The target is a protein adenylyltransferase, or possibly one domain of it: MEDLKKIIVPVLRRYGVRRAAVFGSFARGEAREDSDLDIIVEFEEGRSLLDLAGLKVELEDVLGRRVDVVTYGSLHPLLRERVLKEEKRIL

The starting binder is a nanobody of 121 residues: EVQLVESGGGLVQPGGSLRLSCAASGSTSSIYDSAWYRQAPGKGRELVAGITDDGTKRYADSVKGRFTISRDNAKNTLYLQMNSLRPEDTAVYYCAFMFYDYRGGGGRVYWGQGTLVTVSS

Co-folded model of the target and the binder:
């Protein structure tokens, strides 16, 4: 987790992310070598889908694995409770 | 489902021009952002130019003043006019369309297969 944060947090800051957490298999300690990294973020105001796509691309390039990036504001209500319960803050 | 097809790549001499096109087909949301990315051998993908749903354009510093992004909403086609090409512009160019994902809580990105641009004398 701390090594992961060292790689991820600088990228998040460059893309204007003000809050972020890991969820899914990485948050539960169940990640495998082929597991996707699930990240939930909150952008500063004025960011767009371009920033979301750019963040995903750069994270995948530096980590060498698939990364799913979602936002707190667009999270479906049925998923919100589970994600917020299991998330581990990284920013 | 959205399918994207790029065209217009090729071999060109330094100082030359190319125009890339990206035609989108399939079912699309009415709200989307779109962009051109490129990937040179041994490097990660980088944003070249983007255009938001409201028409705001962004460019990488390395291409400002030389490249122009545009969109024809009636044809669902994204364009990139590339002028004053340099050898460092050599890369595979990918178009991307970005939509909100109602169920996933984030954005969905669709990519084309890429079109090769080679700038060499």
């Amino acid at each position: 987790m701390e090594d992961l944060k060292k790689i991820i947090v600088p990228v998040l800051r460059r893309y204007g992310v003000r809050r972020a957490a890991v969820f899914g298999s990485f948050a539960r300690g169940e990640a495998r070598e082929d597991s996707d990294l699930d990240i939930i973020v909150e952008f500063e105001e004025g960011r767009s889908l371009l920033d979301l796509a750019g963040l995903k691309v750069e994270l995948e390039d530096v980590l060498g694995r698939r990364v799913d990036v979602v936002t707190y504001g667009s999270l479906h209500p049925l998923l919100r409770e589970r994600v917020l319960k299991e998330e581990k803050r990284i920013l | 489902e959205v399918q994207l097809v790029e065209s217009g790549g090729g071999l060109v001499q330094p100082g030359g021009s190319l125009r890339l096109s990206c035609a989108a087909s399939g079912s699309t949301s009415s709200i989307y952002d779109s962009a051109w990315y490129r990937q040179a051998p041994g490097k990660g993908r980088e944003l070249v130019a983007g255009i938001t749903d409201d028409g705001t354009k962004r460019y990488a510093d390395s291409v400002k003043g030389r490249f122009t992004i545009s969109r024809d909403n009636a044809k669902n086609t994204l364009y990139l006019q590339m002028n004053s090409l340099r050898p460092e512009d050599t890369a595979v160019y990918y178009c991307a369309f970005m939509f909100y994902d109602y169920r996933g809580g984030g954005g969905r990105v669709y990519w084309g297969q890429g079109t090769l641009v080679t700038v060499s004398s």

The site comprises a helical stretch of the target from Leu49 to Asp61, a strand from Asp68 to Thr71, and nearby Ser48, Ser74, His76 and Leu79. The nanobody, numbered sequentially rather than by an antibody scheme, meets it with all three CDR loops and part of its framework. All structures and outcomes here are computed predictions, not measurements. Each round makes one change to the template, the best design so far.

What happens with tyrosine in place of Ile51, in the binder's CDR2?

Prediction: The nanobody binds more weakly, and the starting design remains the template. Ile51 only grazes the target's Leu50, and the variant cannot be placed reliably. The larger ring may disturb the loop, though the contacts do not show this.

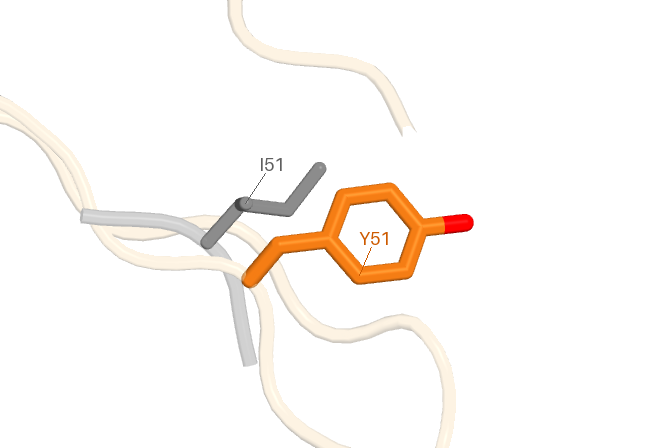
Tyrosine (orange) in place of Ile51 (gray), with no target residue, which would be blue, close enough to be drawn. Dashes in these pictures mark polar contacts in a single prediction; the text counts only contacts that most of the models share.

What does isoleucine in place of Met98 do in CDR3?

Prediction: The modelled interface improves, and this becomes the template. Methionine lies against the target's Leu49, Leu50 and Ala53, while isoleucine keeps Leu49 and Ala53. In the binder's framework, Tyr37 now meets the target's Val57, and Arg45 forms a salt bridge with its Asp61. A shorter, stiffer hydrophobic side chain may let the binder settle closer along the helix.

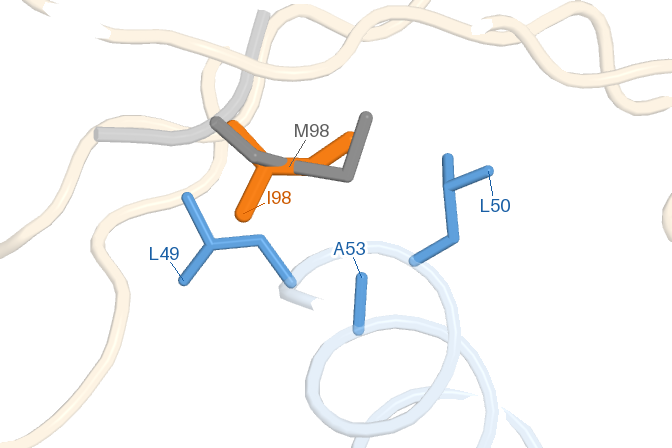
Isoleucine in place of Met98, with the target's Leu49, Leu50 and Ala53.

How does lysine in place of Gly106, also in CDR3, fare?

Prediction: The design binds more tightly, and the lysine is carried forward. Glycine only skims the target, whereas lysine rests against the target's Asp68 and Val70 and forms a salt bridge with Asp68. The binder's Gly107 gains a backbone-to-backbone hydrogen bond with the target's Val69, and Tyr100 gains contact with Leu52 and Thr71, although Arg45 loses its hold on Asp61. The new charge pair probably helps fasten the loop along the strand.

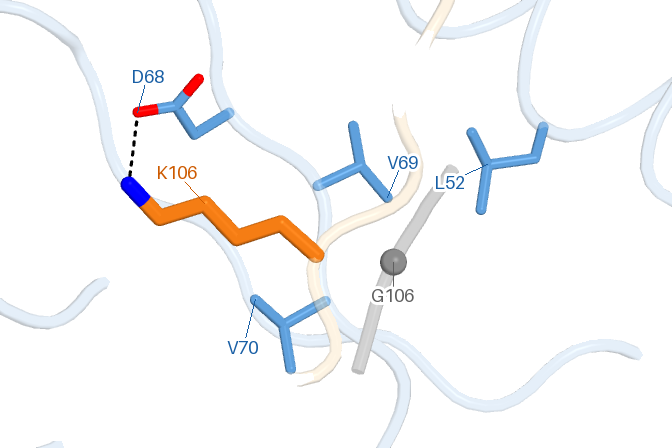
Lysine in place of Gly106, with the target's Leu52, Asp68, Val69 and Val70.

What follows from tyrosine in place of Gly104 in the same loop?

Prediction: The modelled interaction gets stronger, so the template takes on this change. Glycine brushes the target's Val70, Ser74, His76 and Leu79, and tyrosine merely brushes Leu79. Farther off, the binder's Arg45 regains its salt bridge and backbone hydrogen bond with the target's Asp61. The ring's own contacts do not explain the gain, which may be indirect.

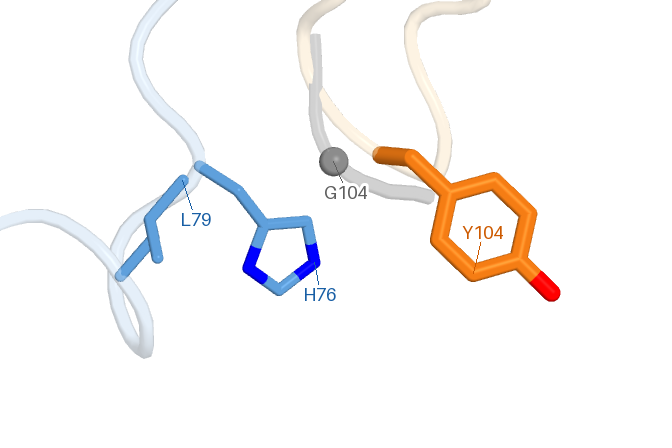
Tyrosine in place of Gly104, with the target's His76 and Leu79.

What about tyrosine in place of Gly50, in CDR2?

Prediction: The modelled interface deteriorates sharply, and the change is dropped. The binder's Gly50 sits at the edge of contact with the target's Leu50, and with tyrosine no dependable binding arrangement emerges. The leucine may need the space that glycine leaves open.

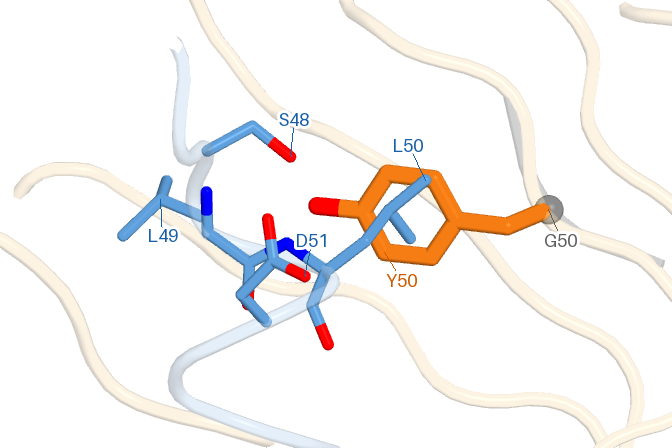
Tyrosine in place of Gly50, laid onto the template's pose, with the target's Ser48, Leu49, Leu50 and Asp51.

How does the design respond to leucine in place of Tyr100, in CDR3?

Prediction: Binding is about the same, and the template keeps tyrosine. Its ring touches the target's Leu52 and Ser74, and it hydrogen bonds to the backbone of Thr71. Leucine turns to Leu49 instead. The binder's Tyr102 loses contact with Ser74, while Gly105 gains a backbone hydrogen bond to it. These exchanges appear to balance.

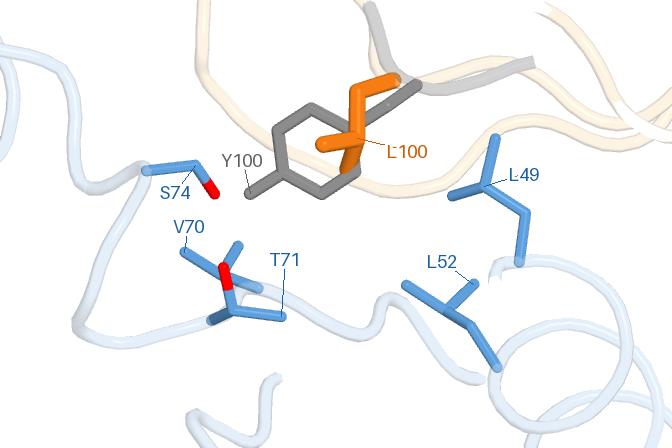
Leucine in place of Tyr100, with the target's Leu49, Leu52, Val70, Thr71 and Ser74.

What is the effect of valine in place of Phe99, next door?

Prediction: The modelled interaction is essentially unchanged, as is the template. Both side chains make only glancing contact with the target's Leu49, so this position seems to contribute little directly.

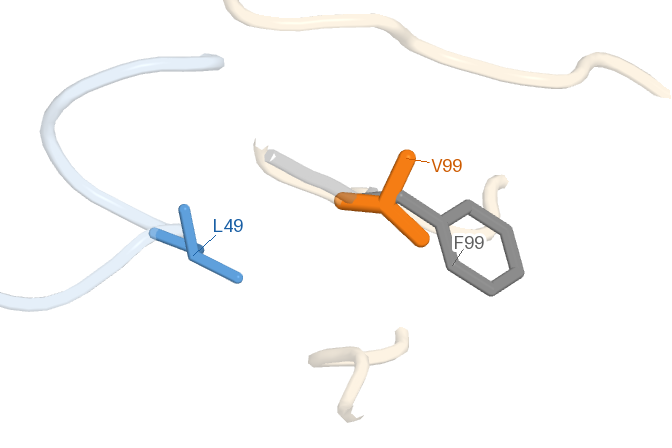
Valine in place of Phe99, with the target's Leu49.

What happens with glutamate in place of Arg58, in CDR2?

Prediction: The nanobody binds far more weakly, and arginine stays. It hydrogen bonds to the target's Ser48, leans on Leu50 and forms a salt bridge with Asp51. The glutamate variant has no trustworthy pose, probably because the change removes the salt bridge and brings like charges together.

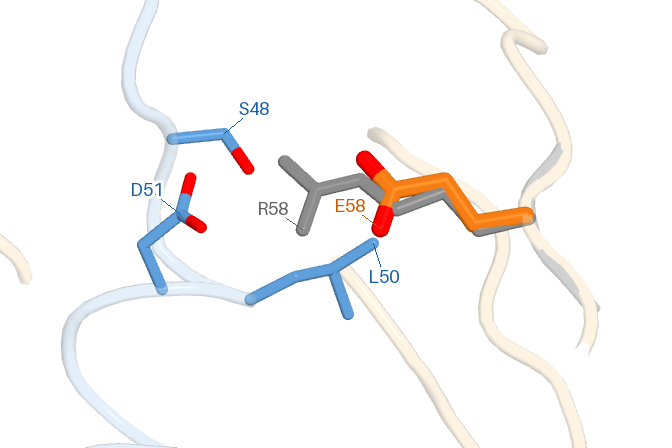
Glutamate in place of Arg58, laid onto the template's pose, with the target's Ser48, Leu50 and Asp51.

What does glycine in place of Asp33 do in CDR1?

Prediction: The modelled interaction gets much weaker, and the template is retained. Asp33 hydrogen bonds to the target's Ser48 and to the backbone of Leu49 and Leu50, while nestling against both leucines. A carboxylate suits the free backbone NH groups at the start of a helix. Glycine cannot supply that cap, which likely explains why the variant's placement becomes uncertain.

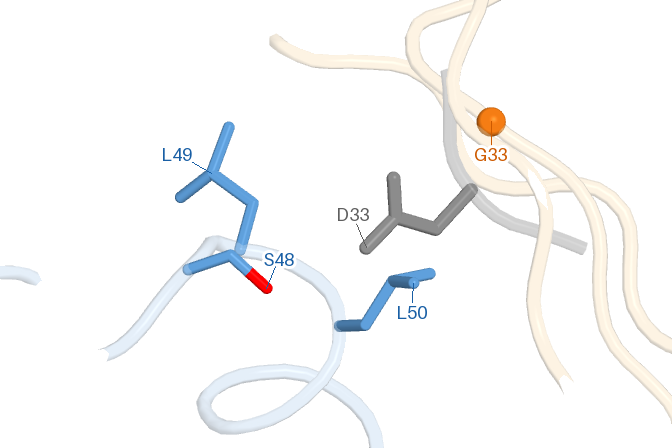
Glycine in place of Asp33, with the target's Ser48, Leu49 and Leu50.

How does aspartate in place of Gly50, in CDR2, fare?

Prediction: Binding is far weaker, so the template keeps glycine. Its light contact with the target's Leu50 gives way to an unreliable pose. Aspartate is much smaller than tyrosine, but it may still crowd the leucine, and it brings charge to a hydrophobic spot.

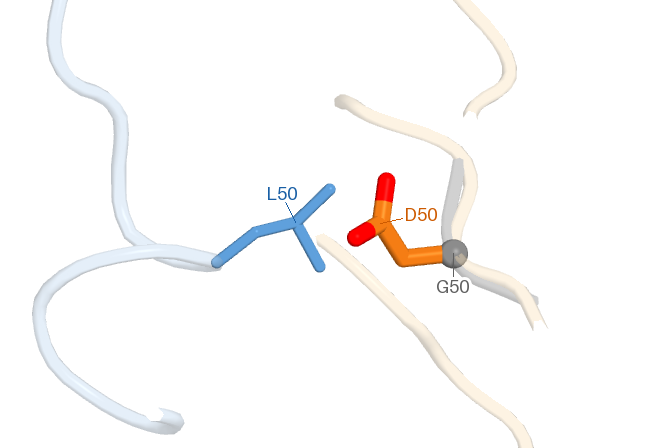
Aspartate in place of Gly50, laid onto the template's pose, with the target's Leu50.

What about aspartate in place of Thr52, in the same loop?

Prediction: The modelled interface deteriorates greatly, and the change is set aside. Threonine rests against the target's Leu50, while the aspartate variant cannot be positioned with confidence. A carboxylate is probably a poor substitute for threonine's partly nonpolar surface beside a leucine.

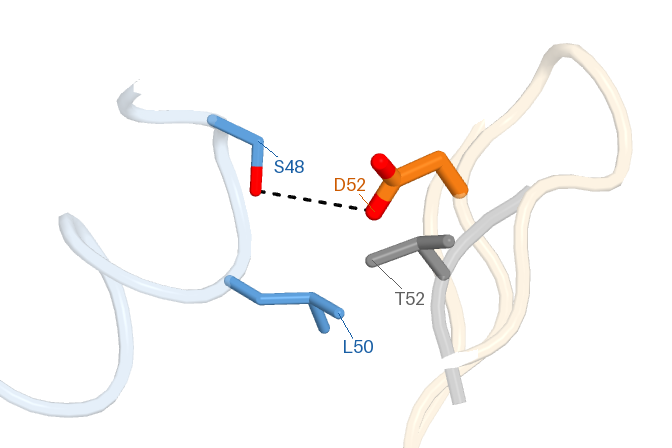
Aspartate in place of Thr52, with the target's Ser48 and Leu50.

And proline in place of Thr52?

Prediction: The design binds more weakly, though the loss is smaller than with aspartate, and threonine stays. Proline preserves the contact with the target's Leu50, so the contacts do not account for the decline. Its ring may constrain the CDR2 backbone unfavorably.

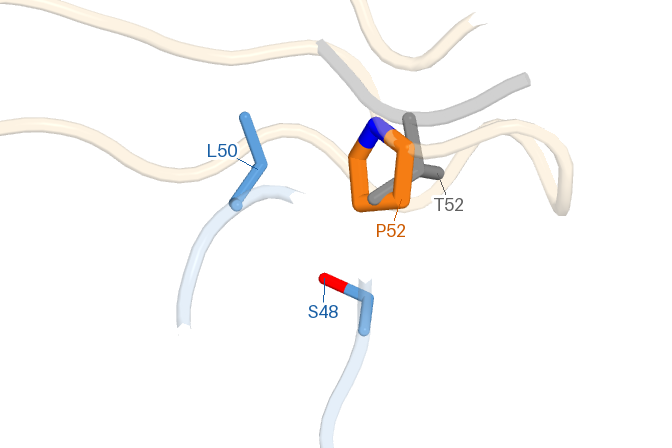
Proline in place of Thr52, with the target's Ser48 and Leu50.

What follows from isoleucine in place of Gly50, in CDR2?

Prediction: The modelled interaction weakens steeply, leaving the template as it is. A hydrophobic residue might seem a natural partner for the target's Leu50, which glycine scarcely reaches, yet no credible pose results. Aromatic, acidic and aliphatic side chains all fare badly here, which points to a lack of room.

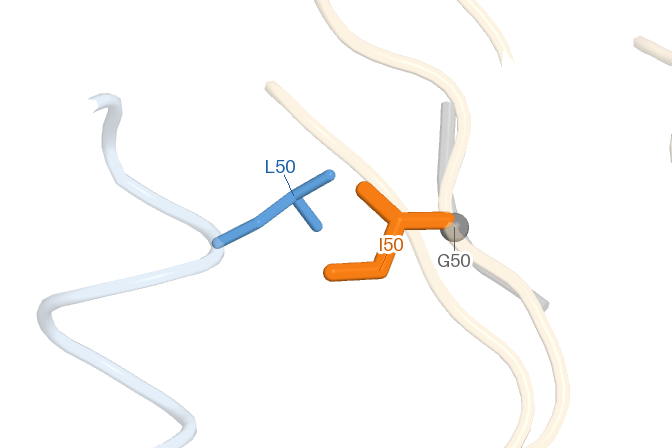
Isoleucine in place of Gly50, laid onto the template's pose, with the target's Leu50.

What is the effect of phenylalanine in place of Tyr102, in CDR3?

Prediction: The modelled interface holds roughly steady, and the template is unaltered. Either ring lies against the target's Ser74, suggesting that the tyrosine hydroxyl adds little.

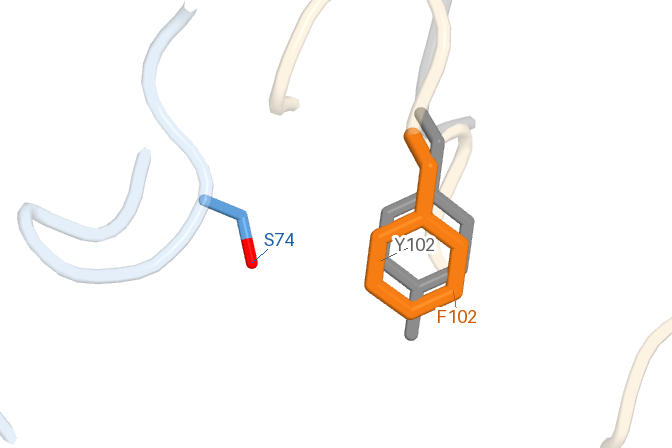
Phenylalanine in place of Tyr102, with the target's Ser74.

How does the design respond to tryptophan in place of Val109, in CDR3?

Prediction: It binds much more weakly, and valine is kept. Valine fits against Ala53 and Lys56 on the target's helix, whereas the tryptophan variant has no dependable pose. The indole is probably too bulky for this close approach.

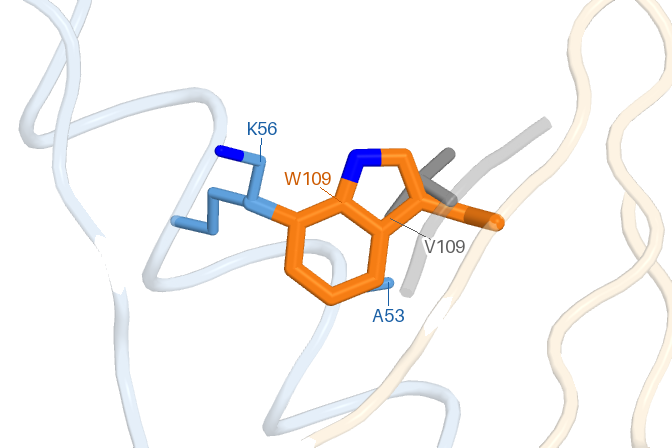
Tryptophan in place of Val109, with the target's Ala53 and Lys56.

What happens with tyrosine in place of Gly107, in CDR3?

Prediction: The modelled interaction gets far weaker, and the change is not adopted. Tyrosine reaches the target's Leu49, Leu52 and Thr71, hydrogen bonding to the threonine, and the binder's Tyr100 gains a hydrogen bond to the backbone of Ser74. However, glycine's backbone pairing with Val69 disappears. The binder's Asp33 also loses its bond to Ser48, Tyr37 its contact with Val57, and Arg45 its salt bridge with Glu60. Accommodating the ring seems to shift the binder off better anchors.

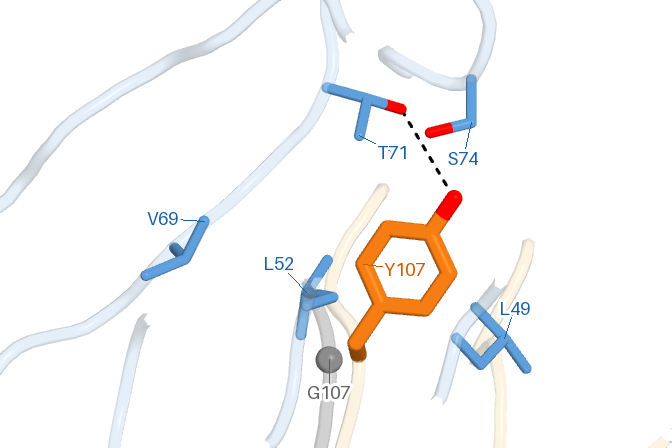
Tyrosine in place of Gly107, with the target's Leu49, Leu52, Val69, Thr71 and Ser74.

The best design overall combines isoleucine in place of Met98, tyrosine in place of Gly104 and lysine in place of Gly106. It is predicted to bind far more tightly than the starting nanobody, with a confidently modelled interface: EVQLVESGGGLVQPGGSLRLSCAASGSTSSIYDSAWYRQAPGKGRELVAGITDDGTKRYADSVKGRFTISRDNAKNTLYLQMNSLRPEDTAVYYCAFIFYDYRYGKGRVYWGQGTLVTVSS

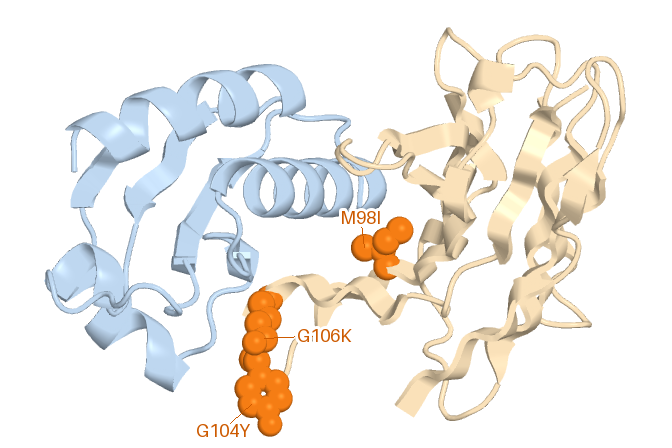
The whole final complex, with the target pale blue, the binder pale orange and the side chains that differ from the start as orange spheres.

What does this target want from a binder?

At the start of the target's helix, the predictions favor the binder's Asp33 capping the backbone, Arg58 pairing with Asp51, and Thr52 and Gly50 accommodating Leu50. Along the helix, they favor compact hydrophobic residues, Ile98 and Val109, against Leu49, Ala53 and Lys56. The framework's Tyr37, Arg45 and Trp111 cover Val57, with Arg45 also pairing with Glu60 and Asp61. At the strand, they favor a positive charge at binder position 106 for Asp68 and glycine at 107 for backbone pairing with Val69. Tyrosine is preferred to glycine at 104 for unclear reasons, while 99, 100 and 102 tolerate the hydrophobic alternatives tried.

In the binder, the predictions argue against stripping the side chain from 33, placing negative charge at 52 or 58, putting proline at 52, adding a side chain at 50, or introducing large rings at 51, 107 or 109.